An arginine on a target helix stood out in this site, a long, charged side chain beside a hydrophobic patch and near a proline-rich tail. The target was a DUF1488 domain-containing protein from Oxalobacteraceae, possibly a single domain of it, and the binder was a helical, 90-residue minibinder.

Target sequence: MNYSSRLPHLSDDGIAFTVVVDSVARECLITLQALVTLSSFKSEDTDNDMMEIFHAYEPNINGVARRLAAAGVAGNPLVLRPETFSPPRTM

Starting binder: SKELDEALEKLKEAIRKGDLDRMLNVLFAIAYLQQSDKNARKEAIKVLKEEKKKLKGKKSKKAKKMIDKGVEYFEGEGNLMLFLWLENNQ

Folding the sequences together gives this model.
């Protein structure tokens, strides 16, 4: 049991966070590249603070993670990659 | 892939039941599968269009709108549409 697992925190691979679906906690990770992808949707200057980007989009990130978990997507942690937010071109 | 086939069947079932929340969940799962299954995009569009034709009546309006947004997403280049649409429909 780790209280810090309930609060978003920066790691080497991205920002770790937790969502709850059907009373089951799901450990999640949003990669740094996925956060960069999200920041590209803003017209304002980005200071490259990954936690600021996460907080700006936190409801959307949580919503996507919860829907993937509810749909039965496998993985521990559930990893949100750039492809989650931007489709591959033809492949 | 087996995962895509299962997701497509779940999508069909959710559409037929008018279960908008489950439709969204499965649409995001299929979008996620694009990273590992090159057929996900084309099969999703096919299923969405086919199931839309089967929907009848005024009660299907919200499901048809969600199908249209799903098709728009899978036919377009931007995941942002589905991501933002999710937030606007909560």
């Amino acid at each position: 049991m780790n209280y810090s697992s309930r609060l978003p925190h920066l790691s080497d691979d991205g920002i770790a966070f937790t969502v709850v679906v059907d009373s089951v906690a799901r450990e999640c990770l949003i990669t740094l590249q996925a956060l960069v992808t999200l920041s590209s949707f803003k017209s304002e200057d980005t200071d490259n603070d990954m936690m600021e980007i996460f907080h700006a989009y936190e409801p959307n990130i949580n919503g996507v993670a919860r829907r993937l978990a509810a749909a039965g997507v496998a993985g521990n942690p559930l990893v949100l990659r750039p492809e989650t937010f931007s489709p591959p071109r033809t492949m | 892939s087996k995962e895509l086939d299962e997701a497509l069947e779940k999508l069909k079932e959710a559409i037929r039941k008018g279960d908008l929340d489950r439709m969204l969940n499965v649409l995001f799962a299929i979008a996620y599968l694009q990273q590992s299954d090159k057929n996900a995009r084309k099969e999703a569009i096919k299923v969405l269009k086919e199931e839309k034709k089967k929907l009848k009546g005024k009660k299907s309006k919200k499901a048809k709108k969600m199908i249209d947004k799903g098709v728009e997403y899978f036919e377009g280049e931007g995941n942002l549409m589905l991501f933002l649409w999710l937030e606007n429909n909560q």

All structures and binding effects described here were inferred by computation, not observed in experiments.

At the start, the binder's helix 2 made most of the contacts. Its D21, L24, N25 and F28 gathered around that arginine, target R67, while its Y32 lay against target L68 and V73. Each variant was built on, and compared with, the best design so far, called the working design. Mutated positions always belong to the binder.

## Variant 1: positions 24 and 90

L to S at position 24 was paired with Q to Y at position 90. L24 had rested against target R67, while Q90 had no lasting contact. Predicted affinity was far lower, and the binder could not be placed reliably. Serine probably offered too little surface for the arginine's hydrocarbon stem, although the mutations were not separated.

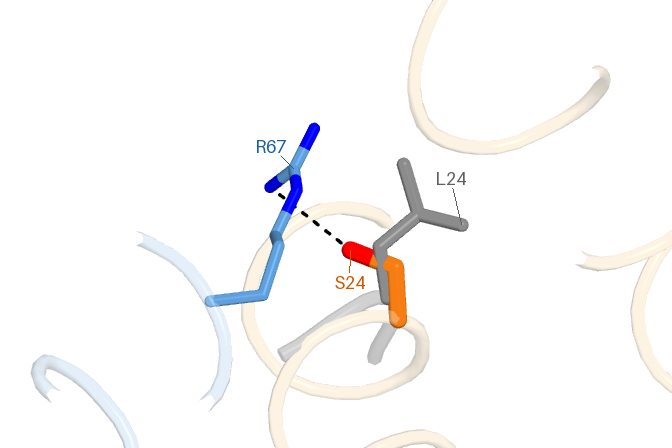
L to S at position 24 beside target R67, with the old side chain gray, the new one orange and the target blue. Here and below, any dashes link polar atoms that lie close in one sampled model; the text goes by what most predictions agree on, which may be fewer bonds.

## Variant 2: positions 72 and 81

E to K at position 72, in helix 4, and M to S at position 81, in a loop, replaced residues with no stable target contact. The variant came out ahead in the prediction and became the working design. The binder shifted, with S81 lying against target F85 and S86 and hydrogen-bonding to the F85 backbone. Binder Y32 also bonded to the backbone of target V79, and binder Y73 met target P88. K72 found no partner, so the small, polar serine seemed the likelier cause.

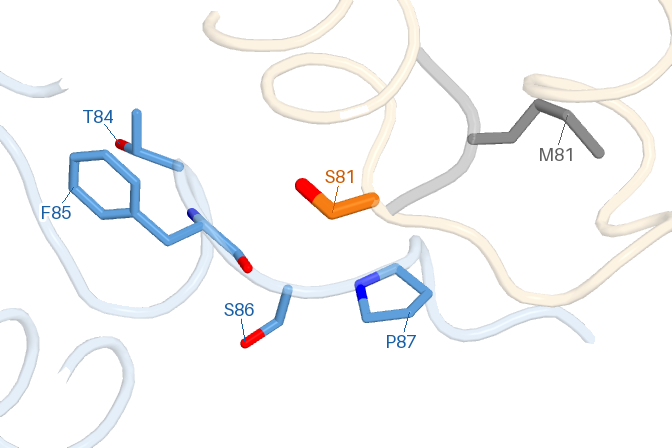
M to S at position 81 near target T84, F85, S86 and P87, with the old binder laid onto the new pose.

## Variant 3: positions 24 and 87

L to E at position 24 came with E to L at position 87. L24 had leaned on target R67, and E87, in helix 5, had grazed target N60. The variant fell far behind in the prediction, with no dependable binding arrangement. As with serine, losing hydrophobic surface at position 24 may have been costly, despite a charge complementary to arginine.

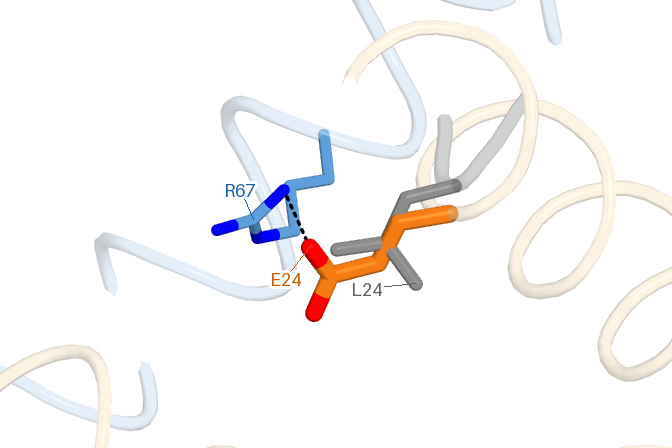
L to E at position 24 beside target R67.

## Variant 4: position 80

L to G at position 80 removed a loop side chain that had brushed target P87 and P88. The modelled interaction got weaker. Glycine only skimmed target F41, F85 and P87, and binder Y73 lost its contact with target P88. A more flexible loop may have supported the target's tail less well in this setting.

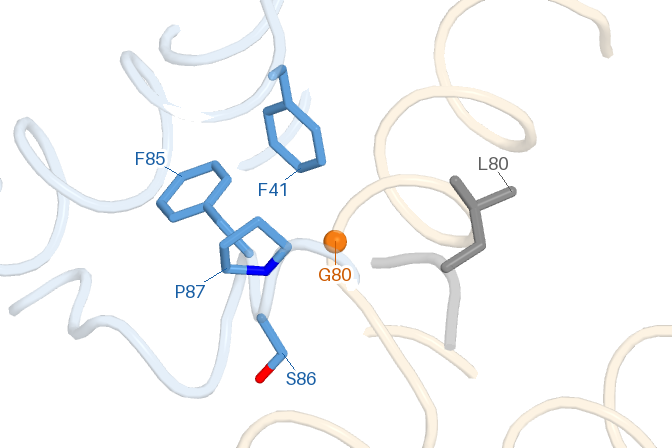
L to G at position 80 near target F41, F85, S86 and P87, with the old binder laid onto the new pose.

## Variant 5: positions 25, 75 and 80

N to D at position 25 and E to K at position 75 accompanied L to G at position 80. N25 had hydrogen-bonded to target R67, E75 had grazed target T90, and L80 had brushed target P87 and P88. Predicted affinity was higher, and all three mutations were carried forward.

D25 formed a salt bridge with target R67, K75 in helix 4 bonded backbone to backbone with target M91, and G80 skimmed target P87. Binder R22 gained a hydrogen bond to the backbone of target A70, and binder R41 reached target M91. Since the glycine alone had been unfavorable, one or both charge changes probably supplied the gain.

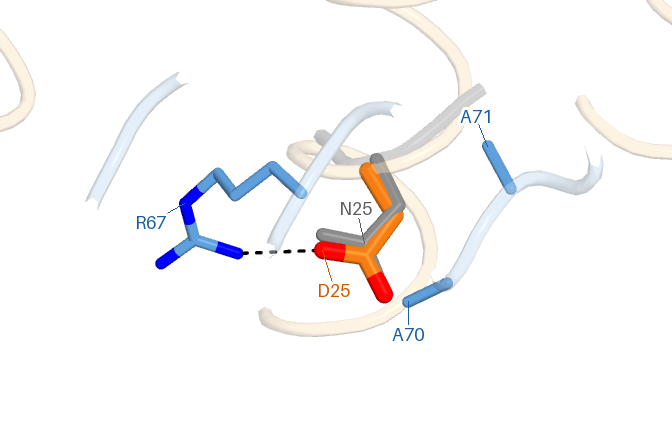
N to D at position 25 beside target R67, A70 and A71.

## Variant 6: position 35

Q to A at position 35 shortened a helix 2 residue in marginal contact with target R81, E83 and T84. The modelled interaction got stronger, and alanine joined the working design. It kept only a light touch on target E83. No new contact explained the gain, though removing a flexible, poorly paired side chain may have eased the fit.

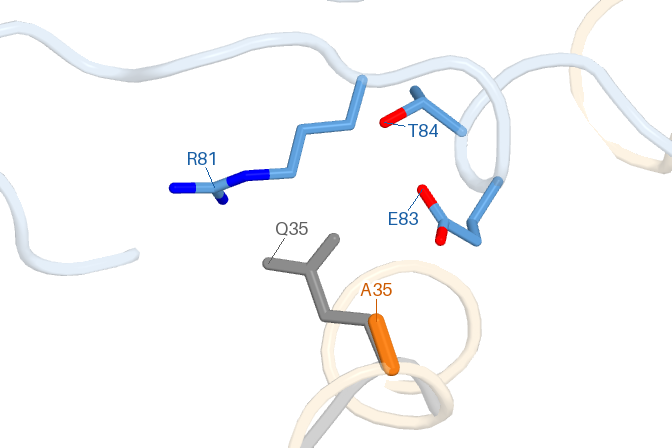
Q to A at position 35 near target R81, E83 and T84.

## Variant 7: positions 41, 74 and 75

This variant combined R to L at position 41, F to Y at position 74 and K to Y at position 75. R41, in helix 3, had lain against target P88 and M91 and bonded to the backbone of target R89. F74 had grazed M91, and K75 had bonded to its backbone. Predicted affinity dropped sharply, and no convincing complex emerged. Leucine's inability to replace the arginine's hydrogen bond was one possible cause.

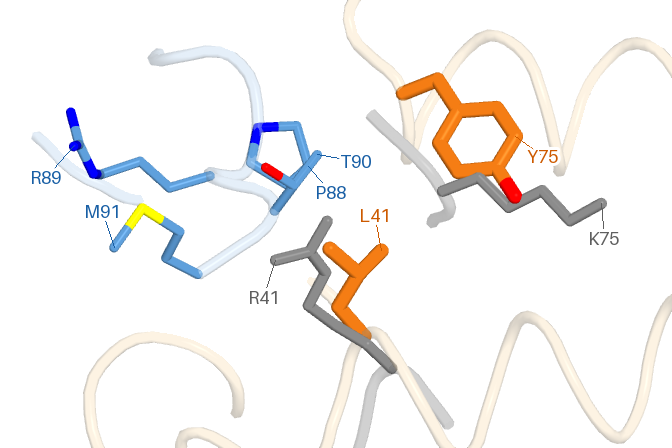
R to L at position 41 and K to Y at position 75 beside target P88, R89, T90 and M91.

## Variant 8: positions 13 and 84

E to K at position 13, in helix 1, was joined by L to Q at position 84, in helix 5. E13 had no persistent contact, whereas L84 had rested on target F41. The pair came out behind in the prediction. Neither new residue engaged the target, although binder Y32 gained a hydrogen bond to target R81. The lost hydrophobic contact plausibly outweighed that bond.

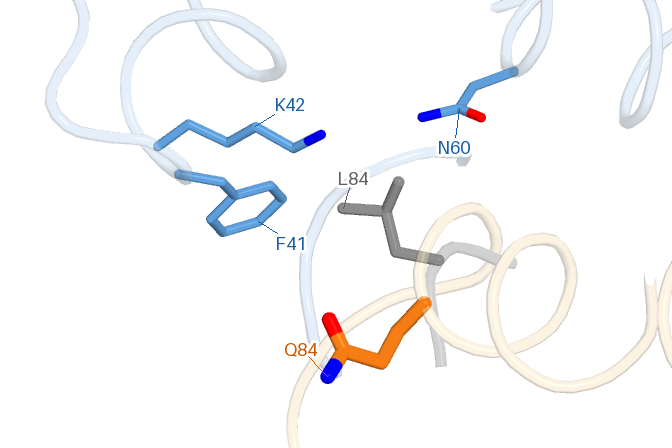
L to Q at position 84 near target F41, K42 and N60.

## Variant 9: positions 22, 75 and 83

The mutations were R to K at position 22, K to E at position 75 and F to W at position 83. R22 and K75 had bonded to the target backbone at A70 and M91, respectively, and F83 had sat against target V64 and T84. The modelled interaction became much weaker.

K22 and E75 held no steady contacts, and W83 merely brushed target F85. Binder Y73 found new backbone partners in target E83 and S86, but binder Y32 and R41 lost their bonds to the target backbone. The disruption was too widespread to assign to one mutation.

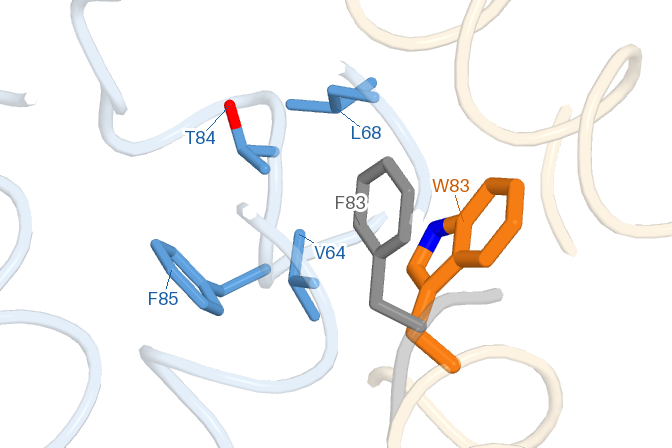
F to W at position 83 near target V64, L68, T84 and F85.

## Variant 10: position 22

Made alone, R to K at position 22 changed the helix 2 residue bonded to the backbone of target A70. Predicted affinity was lower. Lysine only grazed target A70 and A71, suggesting that arginine's reach and hydrogen-bonding geometry mattered beyond its positive charge.

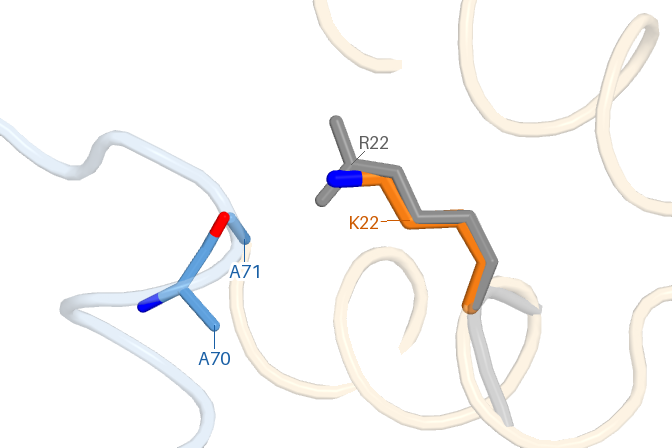
R to K at position 22 beside target A70 and A71.

## Variant 11: positions 28 and 45

F to I at position 28 was combined with I to T at position 45. F28 had covered target V64 and R67, and I45, in helix 3, had lightly touched target M91. The prediction put this variant far behind. I28 contacted target R67 and L68, while T45 had no partner. Binder R22 and R41 lost their bonds to the target backbone, and R41 also left target M91. Either mutation could have unsettled these contacts.

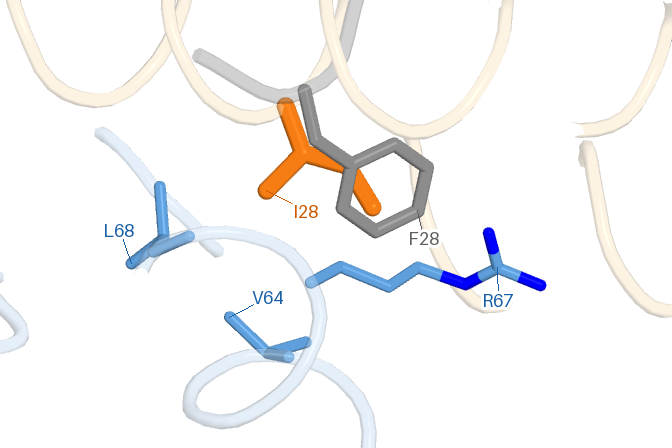
F to I at position 28 beside target V64, R67 and L68.

## Variant 12: position 85

W to E at position 85 replaced a helix 5 residue with no regular target contact. Predicted affinity was much lower. Glutamate made no contact either, yet binder R41, K75 and G76 lost their hydrogen bonds to the target's tail, while binder Y73 gained contacts with target E83 and P87. The effect appeared indirect, perhaps because tryptophan supported the binder's own fold.

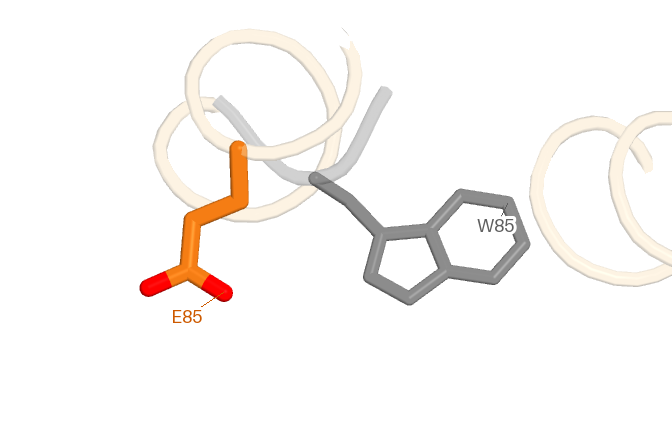
W to E at position 85, with no target residue close enough to draw.

## Variant 13: positions 24, 29 and 81

L to W at position 24, A to L at position 29 and S to N at position 81 came together. L24 had pressed against target R67, A29 had skimmed target L68, A71 and V73, and S81 by now only brushed target F85. The modelled interaction weakened greatly, leaving the binder's placement uncertain. Every replacement was larger, so crowding was a reasonable guess.

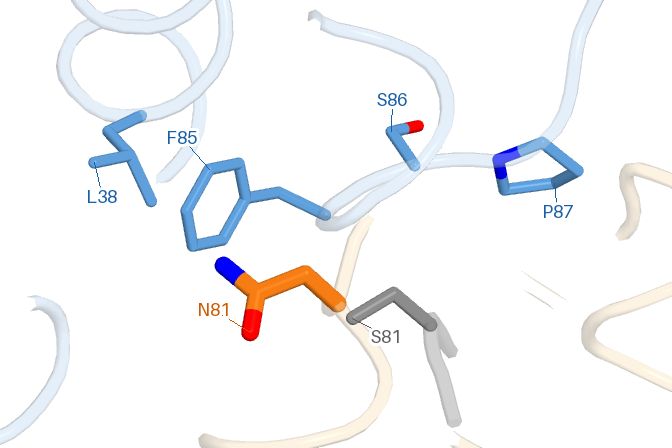
S to N at position 81 near target L38, F85, S86 and P87.

## Variant 14: positions 28, 36 and 79

This variant carried F to H at position 28, S to N at position 36 and N to S at position 79. Only F28 had made steady contacts, with target V64 and R67. It came out ahead in the prediction and became the working design.

H28 stayed against target R67, N36 remained unengaged, and S79 grazed target P87. Binder D25 gained contact with target A71, and binder Y73 met target P87 and bonded to the backbone of target S86. Binder K10 lost its bond to target A71, and binder Y32 its packing against target V79. Histidine may have kept a flat ring against the arginine while letting the interface resettle, but its contribution was not isolated.

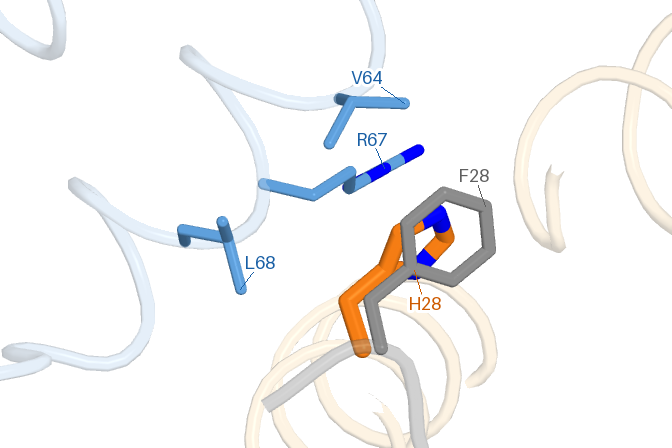
F to H at position 28 beside target V64, R67 and L68.

## Variant 15: positions 21, 76 and 84

D to Q at position 21 was grouped with G to H at position 76 and L to R at position 84. D21 had held target R67 through a salt bridge and a backbone hydrogen bond, the G76 backbone had bonded to target T90, and L84 now rested on target N60. Predicted affinity fell steeply, with no trustworthy pose. Lost charge pairing, a constrained loop or a new positive charge near target R67 could each have contributed.

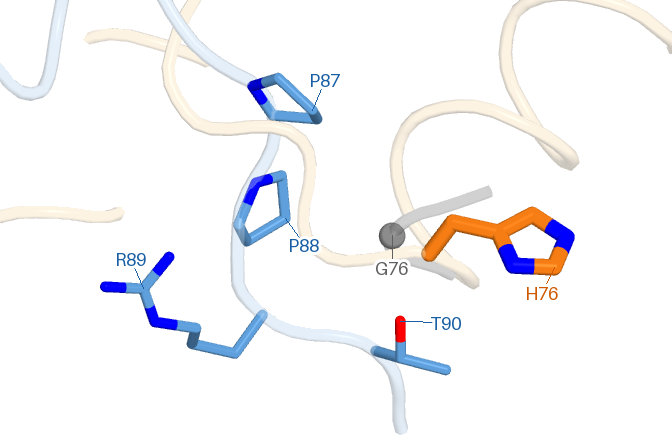
G to H at position 76 near target P87, P88, R89 and T90, with the variant laid onto the earlier design's pose.

## Variant 16: position 41

R to S at position 41 shortened the residue spanning target P88, R89 and M91. The variant came out far behind in the prediction. Serine retained only the P88 contact, and binder I45 lost its hold on target M91. Arginine probably suited this stretch by combining a long packing surface with a hydrogen-bonding tip, a combination neither serine nor leucine offered.

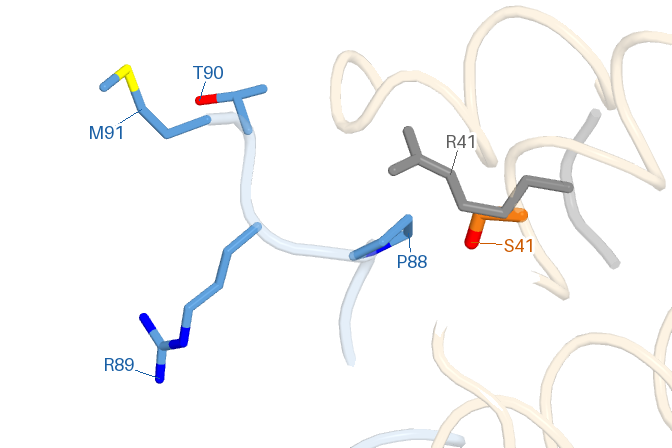
R to S at position 41 beside target P88, R89, T90 and M91.

## Variant 17: positions 28 and 87

H to S at position 28 and E to D at position 87 altered partners of target R67: H28 had lain against it, and E87 now formed a salt bridge with it. The modelled interaction got weaker. S28 only skimmed target R67 and L68, and D87 made no lasting contact. Binder Y73 lost target S86 and P87, although binder K10 regained its bond to target A71. The shorter side chains likely lacked the reach to enclose the arginine.

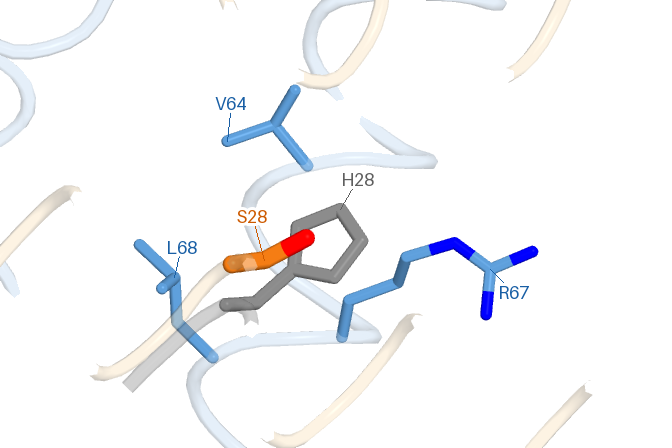
H to S at position 28 beside target V64, R67 and L68.

## Variant 18: position 75

K to E at position 75 restored the starting residue where lysine had bonded backbone to backbone with target M91. Predicted affinity was far lower. That bond disappeared, as did binder I45's contact with M91. Because either residue could supply the backbone atoms, charge was a likely explanation: glutamate may have repelled the carboxylate ending the modelled target chain.

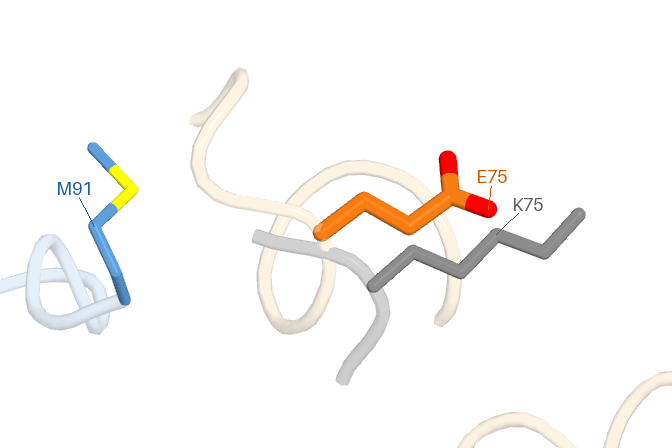
K to E at position 75 beside target M91.

## The final design and the target's preferences

Variant 14 was the best overall, combining its mutations with those of variants 2, 5 and 6. Its predicted affinity was far higher than the starting binder's, and its interface was modelled with confidence.

Final binder: SKELDEALEKLKEAIRKGDLDRMLDVLHAIAYLQANDKNARKEAIKVLKEEKKKLKGKKSKKAKKMIDKGVKYFKGEGSGSLFLWLENNQ

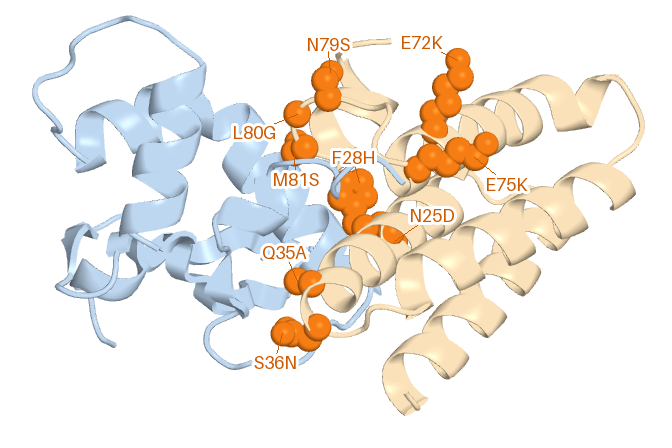
The final complex, with the target pale blue, the binder pale orange and side chains that differ from the start as orange spheres.

The predictions favored surrounding target R67 with acidic side chains at binder positions 21, 25 and 87, leucine at 24 and a flat ring at 28. Nearby, they favored arginine at 22 to reach the backbone of target A70, and a small alanine at 35. Binder Y32 covered target L68 and V73, while binder F83 and L84 lay along the target helix around N60.

Along the target's tail, the favored design relied heavily on hydrogen bonds to the target backbone, from binder R41, Y73, K75, G76 and S81. Single mutations gave the clearest support for keeping binder R22, A35, R41, K75 and W85, the last despite its lack of direct contact. The predictions argued against shortening position 41 or placing glutamate at 75 or 85 and, less certainly because other mutations came with them, against polar or oversized residues at 24 and polar or charged ones at 84.